# Mutating a minibinder against an Iodobacter DUF1993 domain-containing protein

Target sequence: MSLYDVSVVVFIHHLERVNFMLQKVAKHIIEEKLDEEALLKTSLKKDMFPFGMQVLIGMDFSLRAIKPLLNKKIIVEDMPINTLEQLQLRLQNRIEILNGVSQQDVDDLENLKMADKAGDAIFEANGSVFIMQYAMPNFFFHLCMAHAILRCEGYPIGKGDFDGIHQYQRGFSFFEANNND

Starting binder, the first parent: MSEFEEIMETLRELAEESDEDVSEEELEEMAEVIQEYLDDNPGMTFESMMEQYNIGDIEDMRQLVQYMKSFRK

Computed backbone of the complex, before any changes:
Amino acid sequence: MSLYDVSVVVFIHHLERVNFMLQKVAKHIIEEKLDEEALLKTSLKKDMFPFGMQVLIGMDFSLRAIKPLLNKKIIVEDMPINTLEQLQLRLQNRIEILNGVSQQDVDDLENLKMADKAGDAIFEANGSVFIMQYAMPNFFFHLCMAHAILRCEGYPIGKGDFDGIHQYQRGFSFFEANNND
Amino acid sequence: MSEFEEIMETLRELAEESDEDVSEEELEEMAEVIQEYLDDNPGMTFESMMEQYNIGDIEDMRQLVQYMKSFRK
Repeated sequence: MSLYDVSVVVFIHHLERVNFMLQKVAKHIIEEKLDEEALLKTSLKKDMFPFGMQVLIGMDFSLRAIKPLLNKKIIVEDMPINTLEQLQLRLQNRIEILNGVSQQDVDDLENLKMADKAGDAIFEANGSVFIMQYAMPNFFFHLCMAHAILRCEGYPIGKGDFDGIHQYQRGFSFFEANNND
Repeated sequence: MSEFEEIMETLRELAEESDEDVSEEELEEMAEVIQEYLDDNPGMTFESMMEQYNIGDIEDMRQLVQYMKSFRK
């Protein structure tokens, strides 16, 4: 299993899951006549970032994971996010960026010394450790914060919407499906 | 020292540690956005926002400022 398979593929999958959840959320907002701007600005506590920023920050860690492979201009985005549709377009753009990175280039990061700062602290490690111990945990931290906000606000989403696994029909198996071909 | 002046001092320190050319005008514009966000979100502190995004350099701060602009009232 390559570094690409356990990093970029996982990032893409979960960004696609966020986009799927936003589609359900947008439909629910219309049906219940809710305020999408209010959702984007809702936080779990007064000292925590709101839903929209949790999603944006989460996806930024997927790019920090592969920063040596990216153009610096791609990292800084100044388009406003005032609607769920705009947030979904930003997610699609990030997925396209991640899809544009080759498996070989990502696998070559494995032994490359990578670093990031967090305040006065510097985290420095080989690419595999940097991705698996720093970037990916932060990616999930913020996406889970976003999911928690949706749950606290009463949106009809669950863990299966997040992971894309628990939506299989009862008794389904990938092995059985392949064998029945 | 006012909160705004503390923000400016931090931004100047981040800018000095960077190879990037950041004007005083840009730093002031960033500080104004940060101050407005803190005023609108009184539970948040400047230190806590930097921690939550893992701010390590001026480019991280620029990105966070752009997000703050998106969530202005």

All structures and binding effects described here were computed, and none was measured.

## 1. Q52->S + Y53->N

Binder Q52 hydrogen-bonded to target D47 and H142 and lay against F49; binder Y53 contacted target I57, D60 and R64. The variant was predicted to bind much worse and was dropped. S52 only grazed the target, while N53 shifted to target F49. Serine was probably too short to maintain glutamine's bonds.

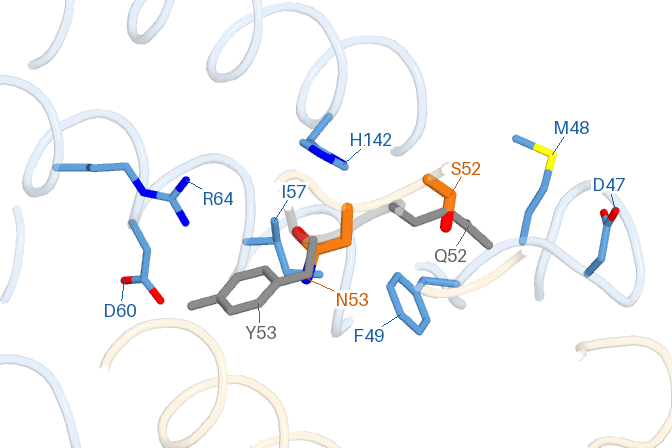
Q52->S + Y53->N near target D47, F49, D60 and H142, with old side chains gray, new ones orange and target residues blue. The close-ups each come from a single predicted structure, whose polar contacts are dashed; the text follows the consensus of the predictions, so the two can differ.

## 2. M44->R + F71->V

Binder M44 rested on target D47, M48 and F49, and binder F71 on target L40, G52, M53 and L56. Predicted affinity fell sharply, so the parent stayed. No reliable complex emerged; adding charge at one greasy contact while shrinking another may have undermined both.

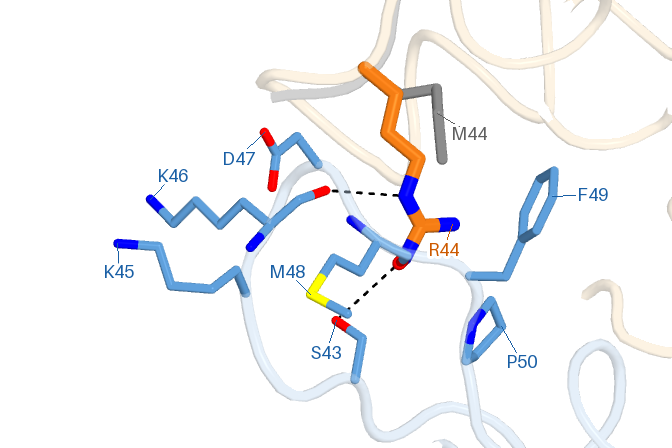
M44->R beside target D47, M48 and F49.

## 3. I55->Y + L64->E

Binder I55 made a backbone hydrogen bond with target G119, and binder L64 touched target F49. In simulations, the variant bound far less favorably than the parent and was discarded. Y55 lost the bond, and E64 left F49 to pair with target R64. That salt bridge apparently could not offset the losses.

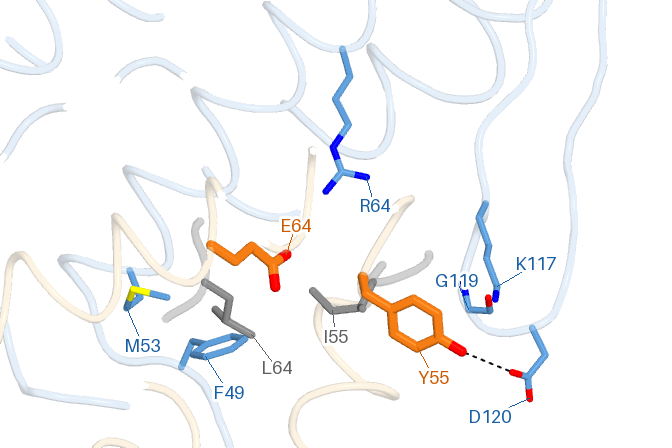
I55->Y + L64->E near target F49, R64 and G119.

## 4. M44->N + Y67->I

Binder M44 covered target D47 through F49; binder Y67 lay across target M53, L56 and I57 and hydrogen-bonded to D60. The variant was thought to leave the binder less able to bind and was not kept. I67 preserved the packing without the bond. N44 bonded to the target's K46 backbone but left M48 and F49, possibly the costlier change.

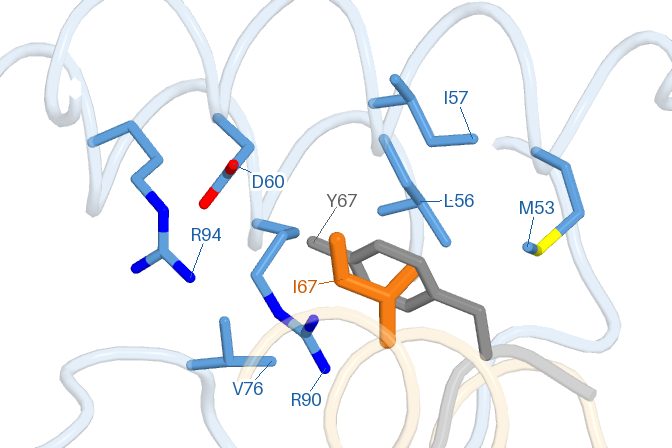
Y67->I against target M53, L56, I57 and D60.

## 5. I55->T + F71->H

Binder I55 bonded to the target's G119 backbone, and binder F71 occupied the patch around target M53. On this prediction, the mutations would make binding much weaker, so neither was adopted. T55 lost the bond, and H71 touched only target K41. A polar ring probably suited the hydrophobic patch poorly.

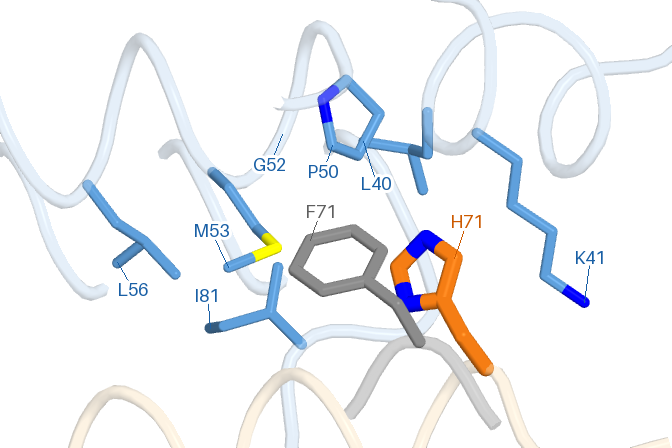
F71->H near target L40, K41, M53 and L56.

## 6. I55->G + S70->G

Binder I55 met target G119, while binder S70 sat against target P80 and I81, bonding to the latter's backbone. Versus the parent, this variant was probably the weaker binder and was set aside. Both glycines merely brushed the target. Their flexibility may also have loosened the binder's loop and fourth helix.

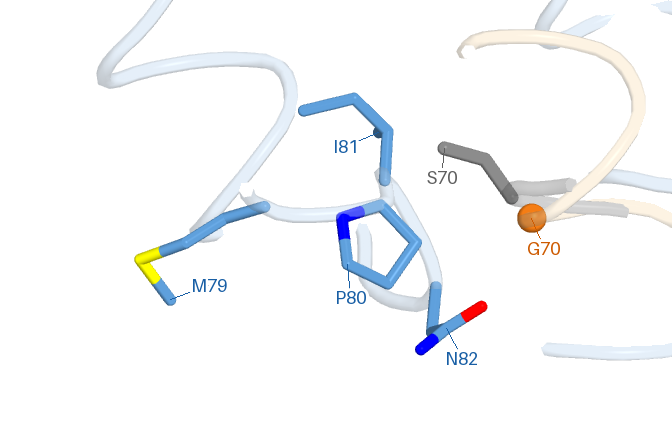
S70->G beside target P80 and I81.

## 7. M44->N + K73->A

Binder M44 contacted target D47 through F49, whereas binder K73 hardly reached target K41. The variant was predicted to bind much worse, leaving the parent in place. N44 again exchanged nonpolar packing for bonds to target K46, plausibly a poor trade. A73 made no lasting contact, and nearby binder F71 lost target L40.

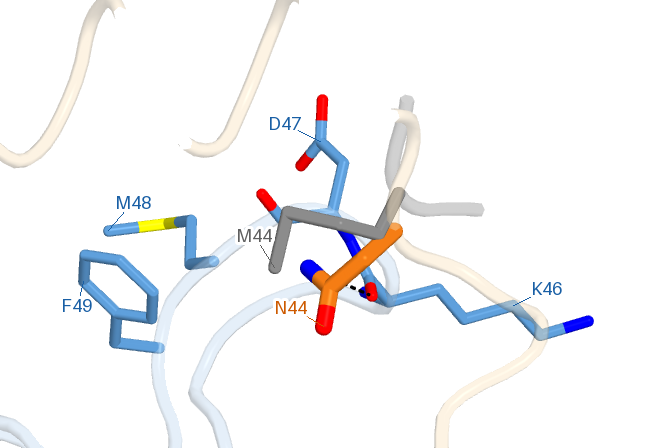
M44->N beside target K46, D47, M48 and F49.

## 8. G56->N + F71->W

Binder G56 skimmed target K117, and binder F71 contacted target L40, G52, M53 and L56. Computed affinity was greatly diminished, and the parent stayed. N56 gained hydrogen bonds to target D116 and K117, while W71 exchanged target L56 for I81. Tryptophan may have been too bulky, or the loop may have needed glycine's flexibility.

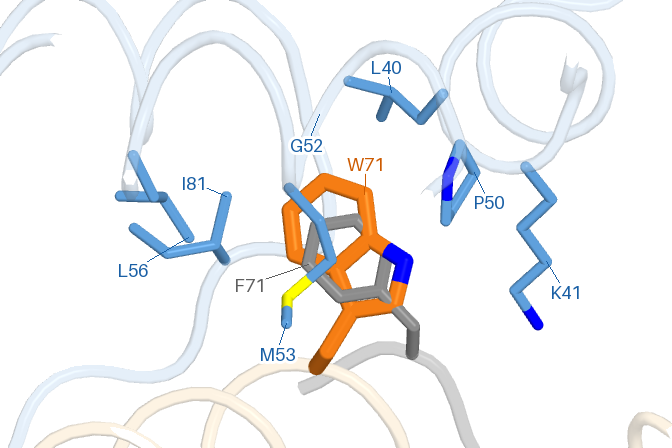
F71->W among target L40, M53, L56 and I81.

## 9. M49->E + K73->F

Binder M49 leaned on target F49, and binder K73 grazed target K41. The simulated variant bound far less favorably and was discarded. Its placement on the target was uncertain. A carboxylate against F49's ring was a plausible cause, although the mutations were not separated.

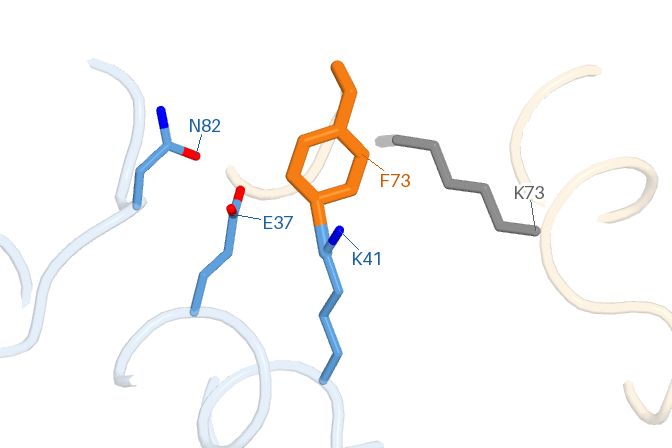
K73->F near target E37, K41 and N82.

## 10. L64->Y + K73->E

Binder L64 pressed against target F49, while binder K73 lay at the interface's edge. The variant was thought to be much less able to bind and was dropped. No dependable binding arrangement appeared. Tyrosine may have crowded the F49 region; K73's sparse contacts did not explain any contribution from its replacement.

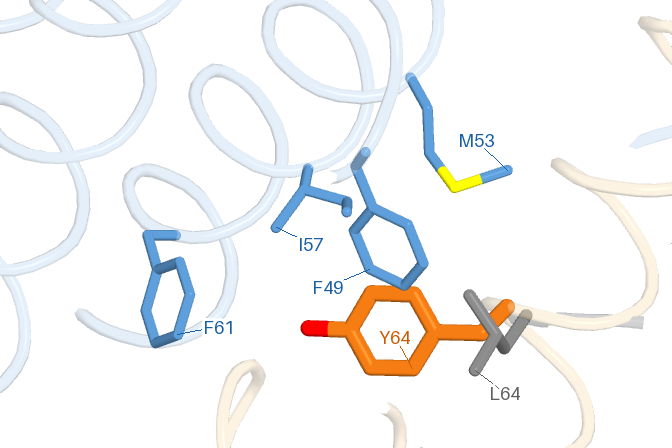
L64->Y near target F49, M53, I57 and F61.

## 11. N54->W + Y67->G

Binder N54 touched target F61 and A118 and bonded to R64 and Y134; binder Y67 spanned target M53, L56, I57 and D60. On this prediction, binding would be about the same, so the parent stayed. W54 kept the backbone bond to target R64 and settled against Y134, while G67 lost nearly all contact. Either the new ring compensated or Y67 mattered less than its contacts suggested.

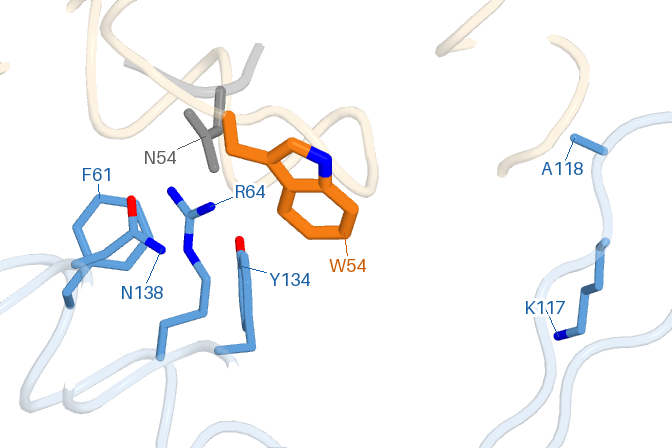
N54->W near target F61, R64 and Y134.

## 12. Y53->A + Q66->N

Binder Y53 touched target I57 and bonded to D60 and R64; binder Q66 rested on target D78. This variant was probably the stronger binder and became the parent. A53 kept the backbone bond to target R64 and met F49, while N66 only brushed target E77. Binder L64 gained target I57, and binder D57 paired with target K67. Removing the ring may have allowed closer seating, though neither mutation was tested alone.

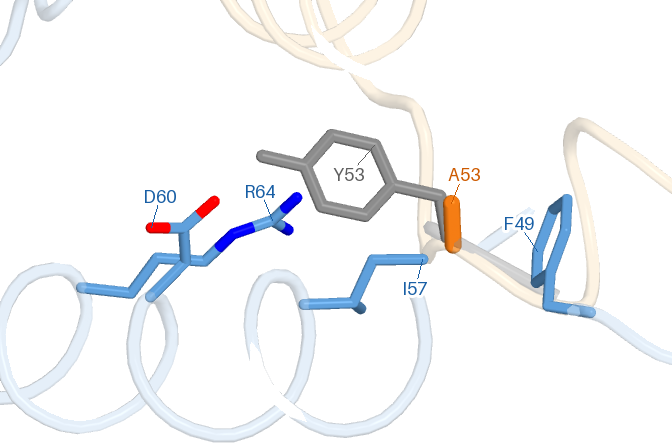
Y53->A near target F49, I57, D60 and R64.

## 13. N41->S + L64->I

Binder N41 scarcely met target K46, and binder L64 contacted target F49 and I57. The variant was predicted to bind about as well as the new parent and was not adopted. S41 had no persistent contact, while I64 lay against target M53 and I57. Similar size and hydrophobicity probably made isoleucine acceptable.

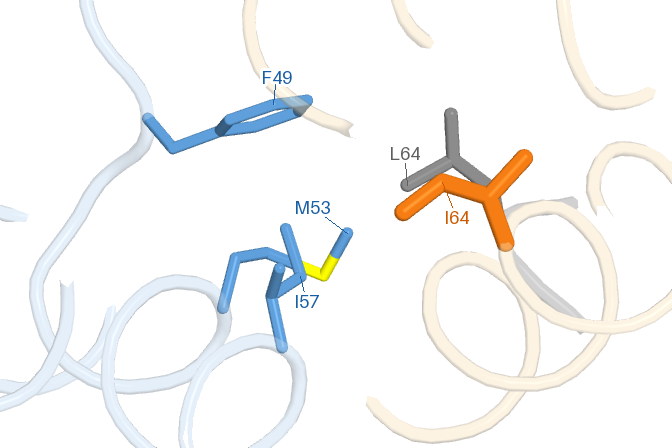
L64->I beside target F49, M53 and I57.

## 14. M44->R + F71->L

Binder M44 covered target D47 through F49; binder F71 now touched target L40, P50, G52, M53, L56 and I81. Predicted affinity dropped steeply, so the parent stayed. R44 offered only a bond to the target's M48 backbone, and L71 lost target L40 and P50. Reduced nonpolar coverage at both sites was the likely cost.

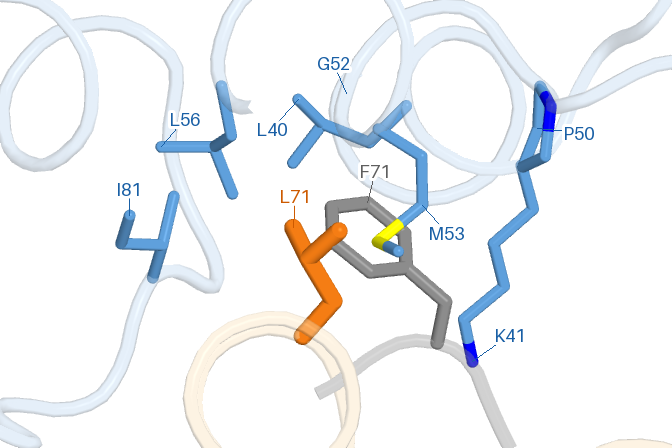
F71->L among target L40, P50, M53 and I81.

## 15. S48->Q + D57->Q

Binder S48 grazed target D47, and binder D57 formed a salt bridge with target K67. In simulations, the variant bound about as favorably as the parent, which was retained. Q48 hydrogen-bonded to target D47, while Q57 lost the salt bridge. The changes may have cancelled, or both mattered little.

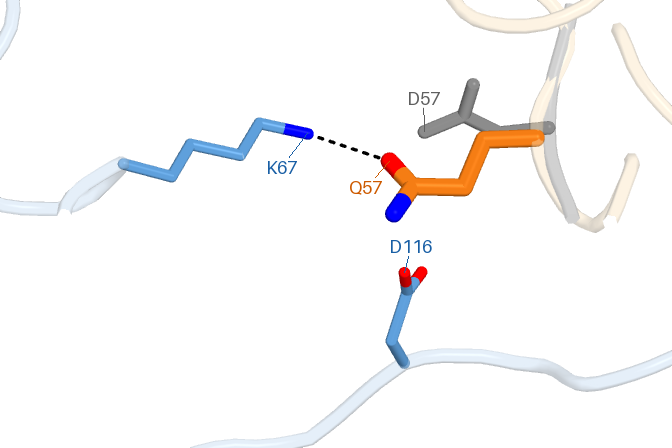
D57->Q near target K67 and D116.

## 16. Q63->R + R72->I

Binder Q63 lightly touched target D60, V76, E77 and R94; binder R72's backbone bonded to target K41. The variant was thought to be better able to bind and became the parent. R63 formed a salt bridge with target D60 and lay along I74 and V76, despite nearby positive R64 and K67. I72 made no stable contact. Arginine's reach and charge plausibly helped, although its effect was not isolated.

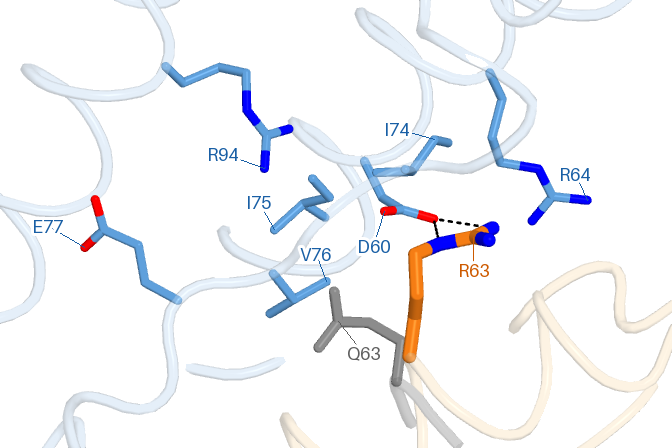
Q63->R near target D60, R64, I74 and V76.

## What the predictions favored

The best design carried Y53->A + Q63->R + Q66->N + R72->I and was predicted to bind better than the start, with a confidently modelled interface.

Final sequence: MSEFEEIMETLRELAEESDEDVSEEELEEMAEVIQEYLDDNPGMTFESMMEQANIGDIEDMRRLVNYMKSFIK

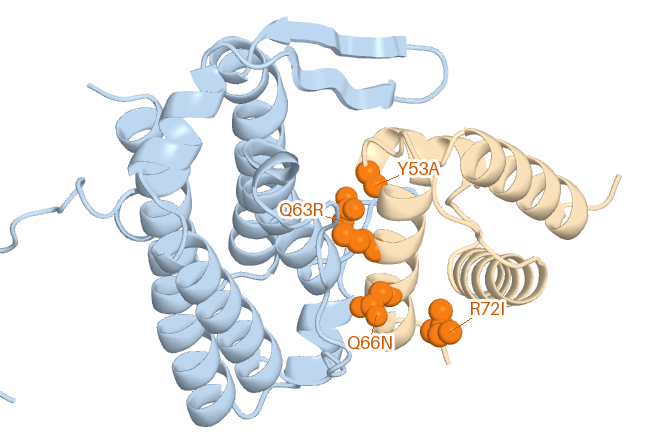
The final complex, with the target pale blue, the binder pale orange and mutated side chains as orange spheres.

Mutations always came in pairs, so individual preferences remained inferences. The predictions favored hydrophobic coverage of two target regions: binder M44, M49 and leucine or isoleucine at 64 around target F49, M53 and I57, and binder F71 around target L40 and M53. Around these, they favored binder Q52 reaching target D47 and H142, S70 bonding to target I81, a small alanine at 53, and a long, positive side chain at 63 facing target D60. Binder positions 54 and 67 tolerated a large joint change.

The predictions argued against polar or charged replacements at binder 44 and 49, charge or extra bulk at 64, and every tested alternative to F71. Variants replacing binder I55 or K73 also fared worse, though these residues' limited contacts left the cause unclear. New hydrogen bonds or salt bridges generally did not rescue lost nonpolar packing.